# Binding a strand and a helix of signal recognition particle 9 kDa protein

The surface covered by the binder comprised an exposed β-strand, lined with basic side chains, and a neighboring helix rich in methionine. It belonged to the signal recognition particle 9 kDa protein from Eurotatoria, and the binder was a 78-residue miniprotein. All structures and outcomes described here were computed, and none was checked by experiment.

Target sequence: MYINSWEEFAKQAERLYLNDPMRCRLCIKYRNELLILRLTDDRTCLQYKTKYAQDIKKAEKFMSQLMRHMASKEL

Starting binder: RKERFIVLILYVDEDGDDVIDVDAALSPEEGVEKTNEVVRELLEEDEIGEDTPVIYILAKLKGGEFEPTIYVMNAKDQ

Structure prediction before any mutation:
């Protein structure tokens, strides 16, 4: 499911991840200045795409926070 | 269960897209197993070729910073 708004994607992705952190996988694709971000728990698949630098920066911060949580001892 | 590692799996697919898959792992061994599983699936779906180089990075968070170890394989070497 593609979500057009970064804010809405981030909200739904956070909910999906916190519901079952152990099942979630993140995928990032990049080509021709187009960034595609995908988060899935193998039941629900959330996707977001943008070619705008300000949105890519927001996505980068989100990915960093998510990766840190994935690697945390606290779950 | 607490998660101690992430694995990042990096490759260029058959469409020319730069791809990073990220997952959690409880051990370096689990990270390698997940990488091999992803690579097998990608080969089965023709998203990569047997000679496609795949980089995987096993990273642990220590003191608020990731400590990465970088590996390279060909998809056929799984």
């Amino acid at each position: 499911m593609y979500i057009n708004s970064w804010e809405e994607f981030a909200k739904q992705a956070e909910r999906l991840y916190l519901n079952d952190p152990m099942r979630c996988r993140l995928c990032i694709k990049y080509r021709n200045e187009l960034l595609i971000l995908r988060l899935t728990d193998d039941r629900t698949c959330l996707q977001y795409k943008t070619k705008y630098a300000q949105d890519i920066k927001k996505a980068e911060k989100f990915m960093s926070q998510l990766m840190r949580h994935m690697a945390s001892k606290e779950l | 269960r607490k998660e101690r590692f992430i694995v990042l799996i990096l490759y260029v697919d058959e469409d020319g897209d730069d791809v990073i898959d990220v997952d959690a792992a409880l051990s370096p061994e689990e990270g390698v197993e997940k990488t091999n599983e992803v690579v097998r699936e990608l080969l089965e779906e023709d998203e990569i070729g047997e000679d496609t180089p795949v980089i995987y990075i096993l990273a642990k968070l220590k003191g608020g910073e990731f400590e990465p170890t970088i590996y390279v394989m060909n998809a056929k070497d799984q």

Each design was made from the running best, initially the starting binder. Mutated residues always belong to the binder, and the residues they touch to the target.

1. D21A/D23N/L61F altered D21, which grazed target L26 and C27; D23, which lay against R25; and L61, which rested on R68 and A71. There was reason to expect weaker binding. A21 reached R25, and N23 and F61 kept their partners. Contacts shifted elsewhere, and losses such as the hydrogen bond from binder G64 to R68 may have outweighed the gains.

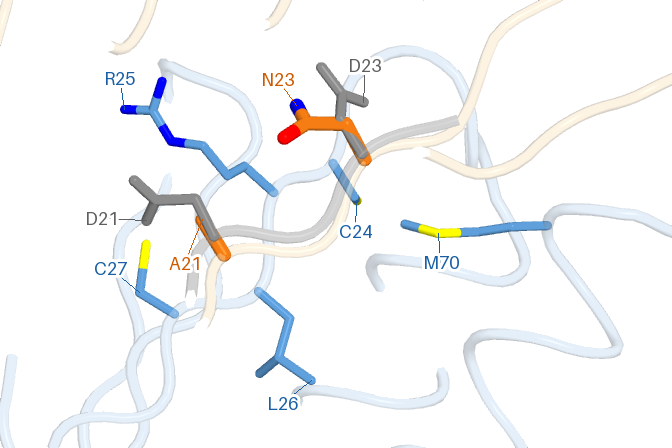
D23N and D21A near target R25, L26 and C27, with old side chains gray, new ones orange and target residues blue. The close-ups each come from a single predicted structure, whose polar contacts are dashed; the text goes by what most predictions agree on, which may be fewer bonds.

2. K2S/D18L/D21E changed D18, whose backbone paired with target Y30, along with K2, which brushed K73 and E74, and D21, which brushed L26 and C27. The modelled binder ended up binding much like the running best. The pairing survived, as suits a hydrogen bond made without the side chain.

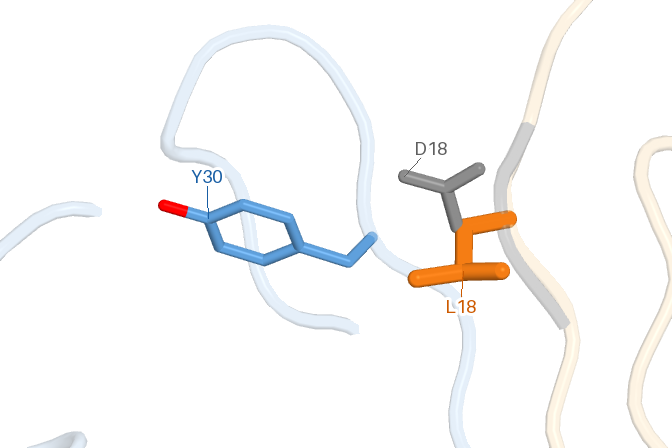
D18L beside target Y30.

3. K2E/E3Y/R4Y rewrote the N-terminal loop, where R4 leaned on target K73 and the other two skimmed it. Relative to the running best, the mutations seemed to disfavor the predicted complex. Y4 gained a backbone hydrogen bond with A71 and reached L75, while binder D23 left R25. These contacts did not clearly explain the decline.

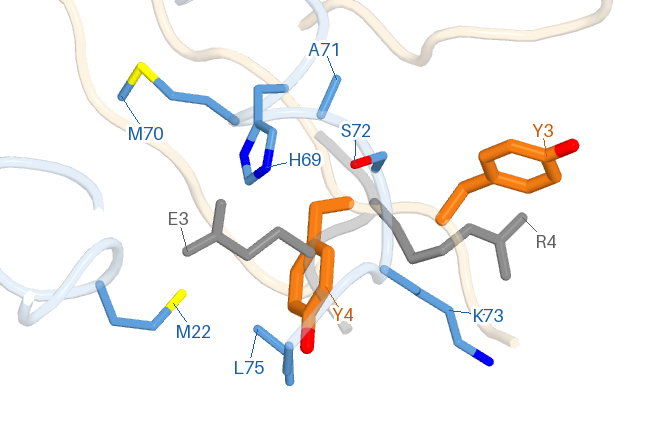
R4Y and E3Y near target A71, K73 and L75.

4. D23L replaced the aspartate lying against target R25. The swap was predicted to leave a stronger binder, and it was carried forward. L23 stayed on R25, and binder L8, D17 and D21 gained packing while I20 and V22 lost some. Leucine probably suited the hydrocarbon stem of this arginine better than an aspartate that had formed no salt bridge.

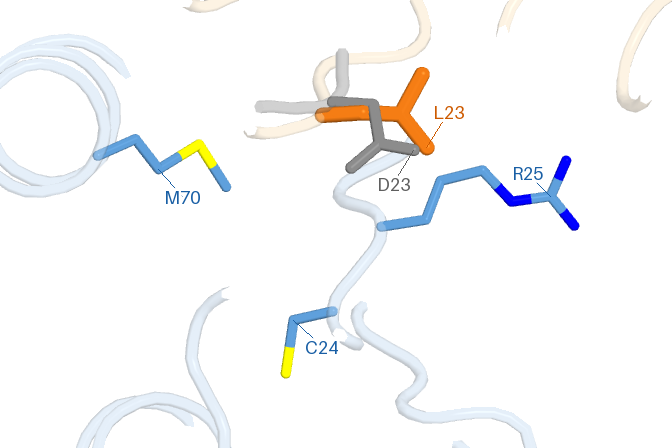
D23L among target C24, R25 and M70.

5. I6W enlarged a residue seated on M67, M70 and A71 of the target helix. With it in the sequence, computed affinity was far lower. Tryptophan kept those partners and hydrogen-bonded to the M67 backbone, but binder G64 and F66 lost their hold on R68. The bulky ring probably crowded its neighbors away from the helix.

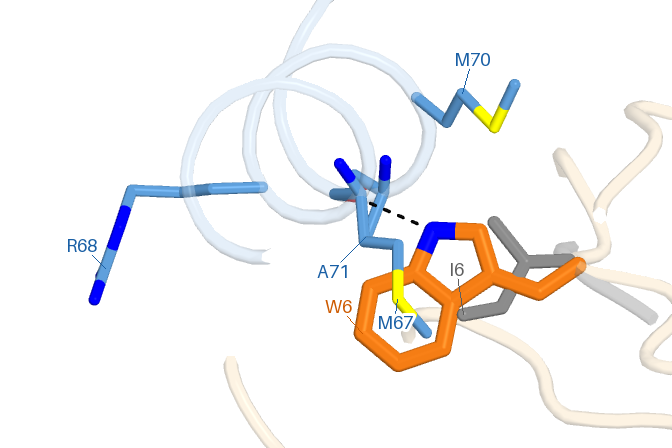
I6W against target M67, R68, M70 and A71.

6. V38D put a charge on the binder's helix, where valine had only grazed target R25. There was reason to expect little change in binding. D38 formed a salt bridge with R25, but binder D21 lost its packing against R25 and C27, so one interaction may simply have displaced another.

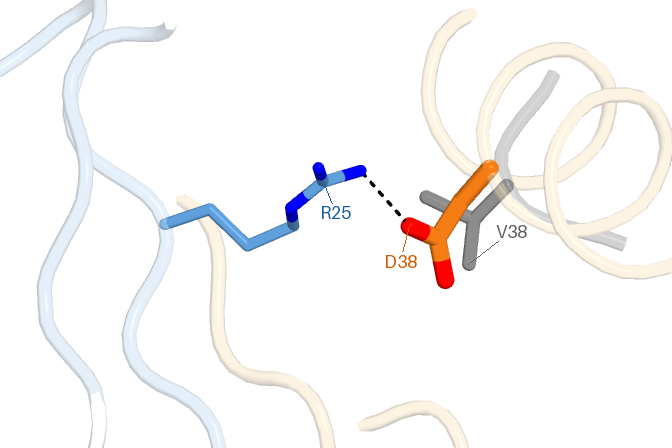
V38D beside target R25.

7. I6V/V22I trimmed the residue on target M67, M70 and A71 and enlarged one that touched M70 and paired with the L26 backbone. The binder ended up stronger in the prediction and became the running best. V6 kept its partners, while the I22 side chain reached target L26, M63 and M67 as well as M70. Better filling of this hydrophobic patch was a likely cause, although neither mutation was tested alone.

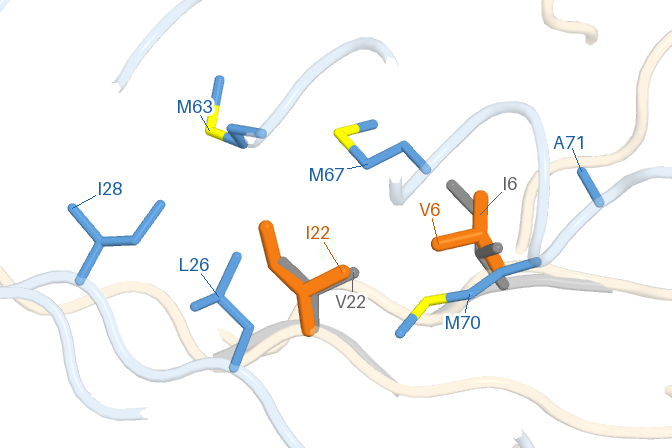
V22I and I6V against target L26, M63, M67, M70 and A71.

8. D18R reversed the charge of the residue paired with the backbone of target Y30. Compared with the running best, it appeared to disfavor complex formation in the model. R18 kept the pairing without adding a contact. Binder R4 found new partners, but D21 slipped from R25 and I22 from M70, possibly the costlier changes.

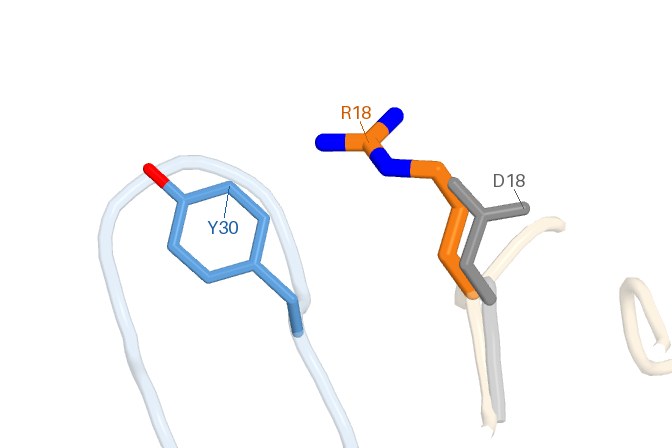
D18R beside target Y30.

9. I20T/L23F changed a residue paired with the backbone of target I28 and another resting on R25. The swap was expected to leave an about equally good binder. Both contacts persisted, suggesting that position 20 worked mainly through its backbone and that position 23 accepted an aromatic ring.

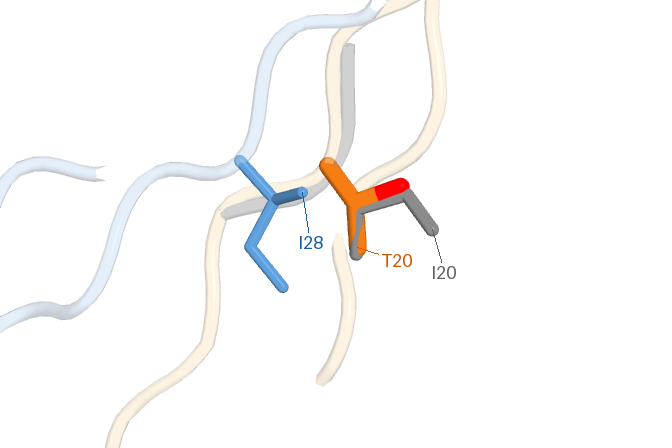
I20T beside target I28.

10. D17Y/A25I/V38W replaced D17, which touched target K29 and formed a salt bridge with R31, and two residues that skimmed M22 and R25, respectively. Once these were present, predicted affinity was lower. Y17 spread onto Y30 and I36, and W38 lay on R25. The added packing probably failed to repay the lost salt bridges from position 17 to R31 and from binder E41 to R25.

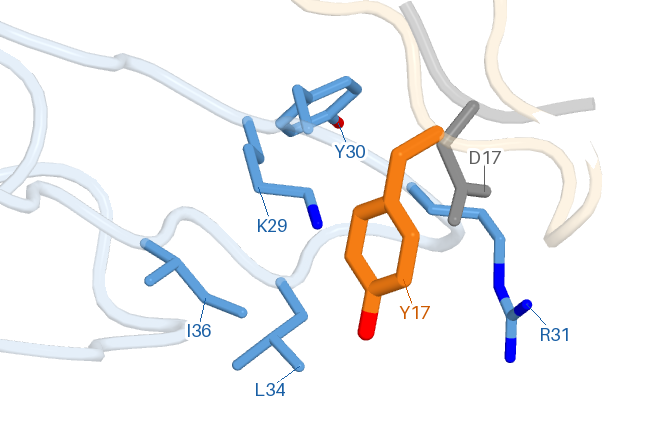
D17Y among target K29, Y30, R31 and I36.

11. L23M exchanged the leucine on target R25 for a more flexible side chain. There was reason to expect neither stronger nor weaker binding. Methionine also rested on R25, consistent with a preference for nonpolar surface rather than one exact shape.

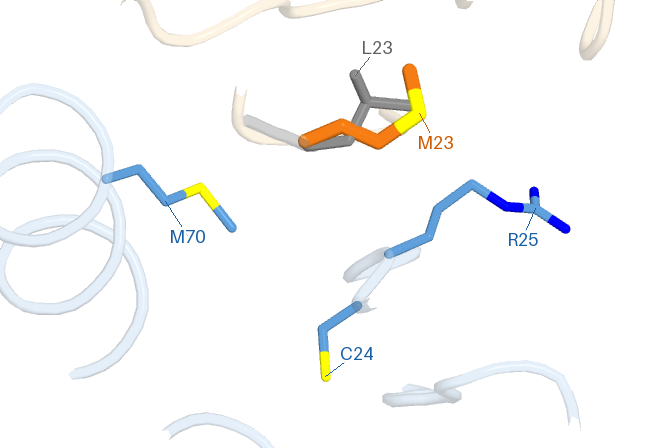
L23M among target C24, R25 and M70.

12. D17W/G64D altered the aspartate bridging to target R31 and the glycine whose backbone bonded to R68. The binder ended up weaker in the calculation. D64 kept that bond, and W17 touched K29, Y30, R31, L34 and I36 but could form no salt bridge. Loss of the acid was again a plausible cause, though G64D may have contributed.

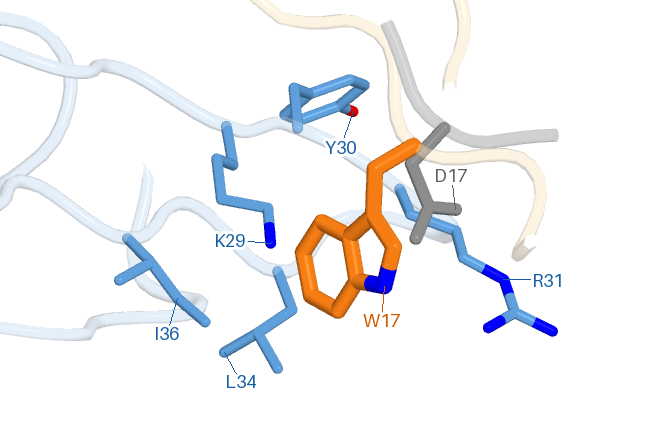
D17W among target K29, Y30, R31, L34 and I36.

13. F66Y added a hydroxyl to the ring lying on target M67 and R68. Relative to the running best, it seemed to leave predicted complex formation largely unaffected. Tyrosine traded the packing for a hydrogen bond to the R68 backbone, apparently an even exchange.

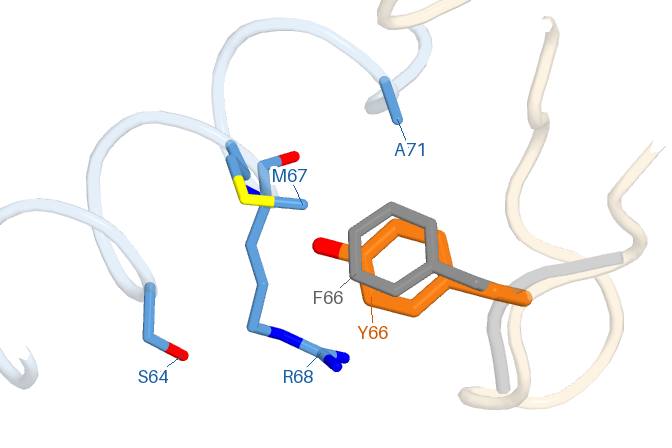
F66Y near target S64, M67, R68 and A71.

14. E3Q/D18R/L58I changed E3, which brushed target K73; D18, which paired with Y30; and L58, which had no lasting target contact. Swapping these in was predicted to give a stronger binder, and all three were carried forward. Q3 settled on K73, R18 lay against Y30, and binder D15 gained a salt bridge with R31. Because D18R alone had fared worse, the gain presumably depended on one or both of its companions.

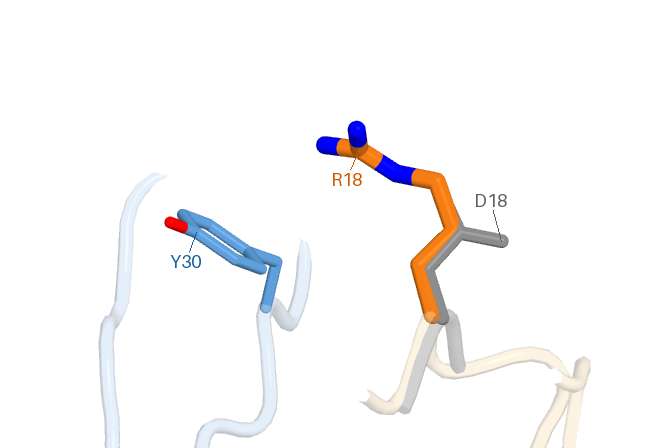
D18R beside target Y30.

15. R1S shortened the first residue, which had lightly touched target K73 and E74. With serine in place, computed affinity was essentially unchanged. S1 rested on K73, and binder R4 bonded to the backbones of H69 and S72. Contacts near the chain ends may have been too mobile to matter.

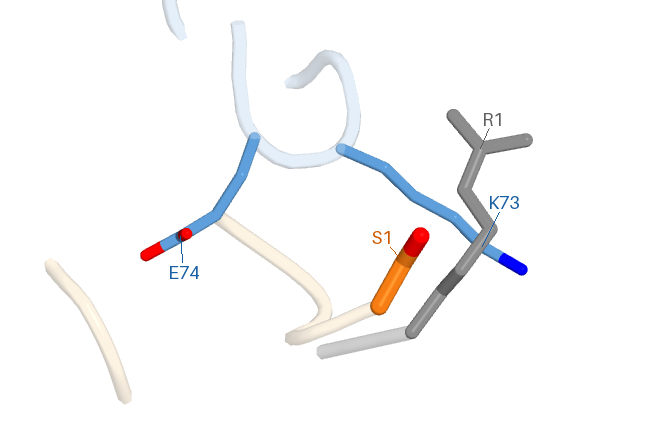
R1S near target K73 and E74.

16. L8V shortened a side chain in contact with target M67. There was reason to expect binding to stay about level. Valine scarcely reached M67, suggesting that this contact was dispensable.

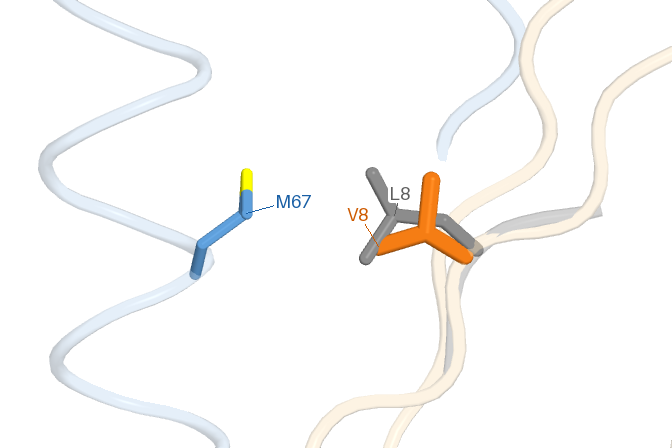
L8V beside target M67.

17. R1S/R18E/D21N altered R1, which skimmed target K73 and E74; R18, which lay on Y30; and D21, which touched C27 and formed a salt bridge with R25. The modelled binder ended up on a par with the running best. E18 retained only the backbone pairing, and N21 hydrogen-bonded to R25, perhaps standing in for the salt bridge.

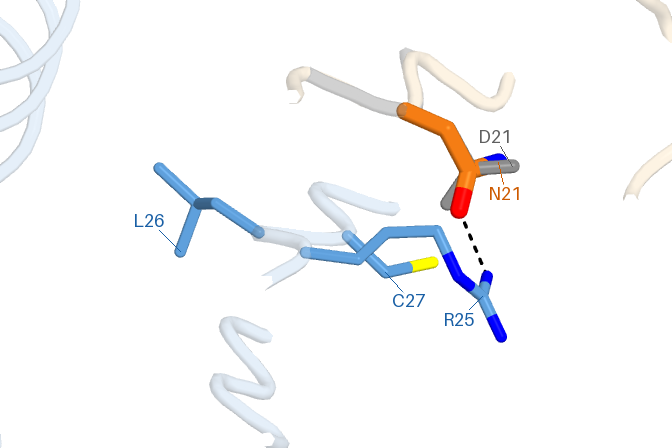
D21N near target R25, L26 and C27.

18. R1E/D21L/F66A changed R1 near target K73 and E74, D21 on R25 and C27, and F66 on M67 and R68. Against the running best, the set seemed to disfavor the predicted complex. L21 held only C27, and A66 made no lasting contact. Losing either the polar link to R25 or the ring on the helix could have been responsible.

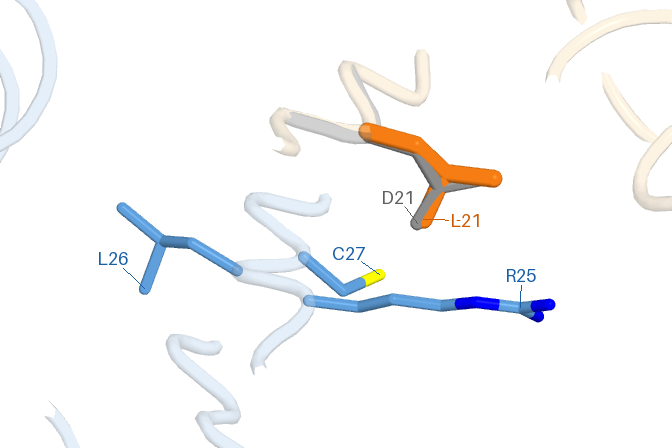
D21L near target R25, L26 and C27.

19. E47V replaced a loop glutamate that grazed target K29. The swap was expected to leave a comparably good binder. Valine made no persistent contact, so the position was probably peripheral.

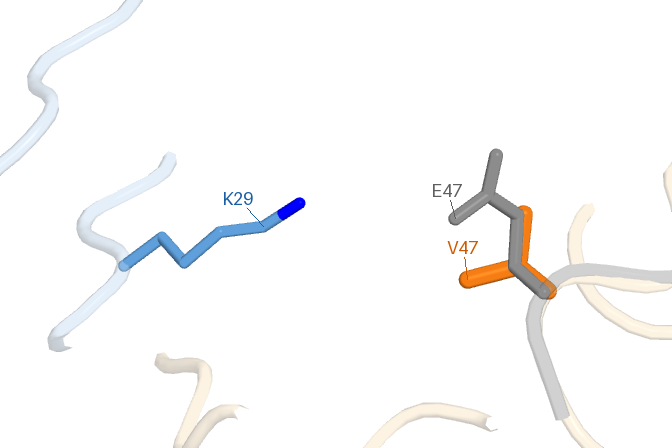
E47V near target K29.

The best binder overall was design 14, which carried E3Q/I6V/D18R/V22I/D23L/L58I. It was predicted to bind far better than the starting binder, and its interface was modelled with confidence.

Final binder: RKQRFVVLILYVDEDGDRVIDILAALSPEEGVEKTNEVVRELLEEDEIGEDTPVIYIIAKLKGGEFEPTIYVMNAKDQ

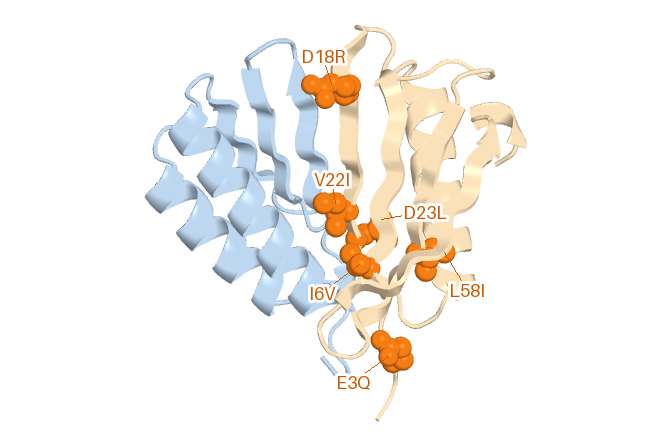
The whole final complex, with the target pale blue, the binder pale orange and side chains that differ from the start as orange spheres.

The predictions favored a binder strand that paired through its backbone, at positions 18, 20 and 22, with target Y30, I28 and L26. Side chains at 18 and 20 could vary, although the effect of arginine at 18 depended on context. Against the target helix, the preferred combination was compact and aliphatic, with valine at 6 and isoleucine at 22, supported by binder L61, the G64 backbone and an aromatic ring at 66.

Along the basic strand, the predictions favored an acid at binder position 17 for target R31, and both a nonpolar side chain at 23 and a polar one at 21 for target R25. They argued most strongly against tryptophan at 6. With less certainty, because the mutations came in groups, they also argued against aromatic rings at 17, nonpolar residues at 21 and removal of the ring at 66.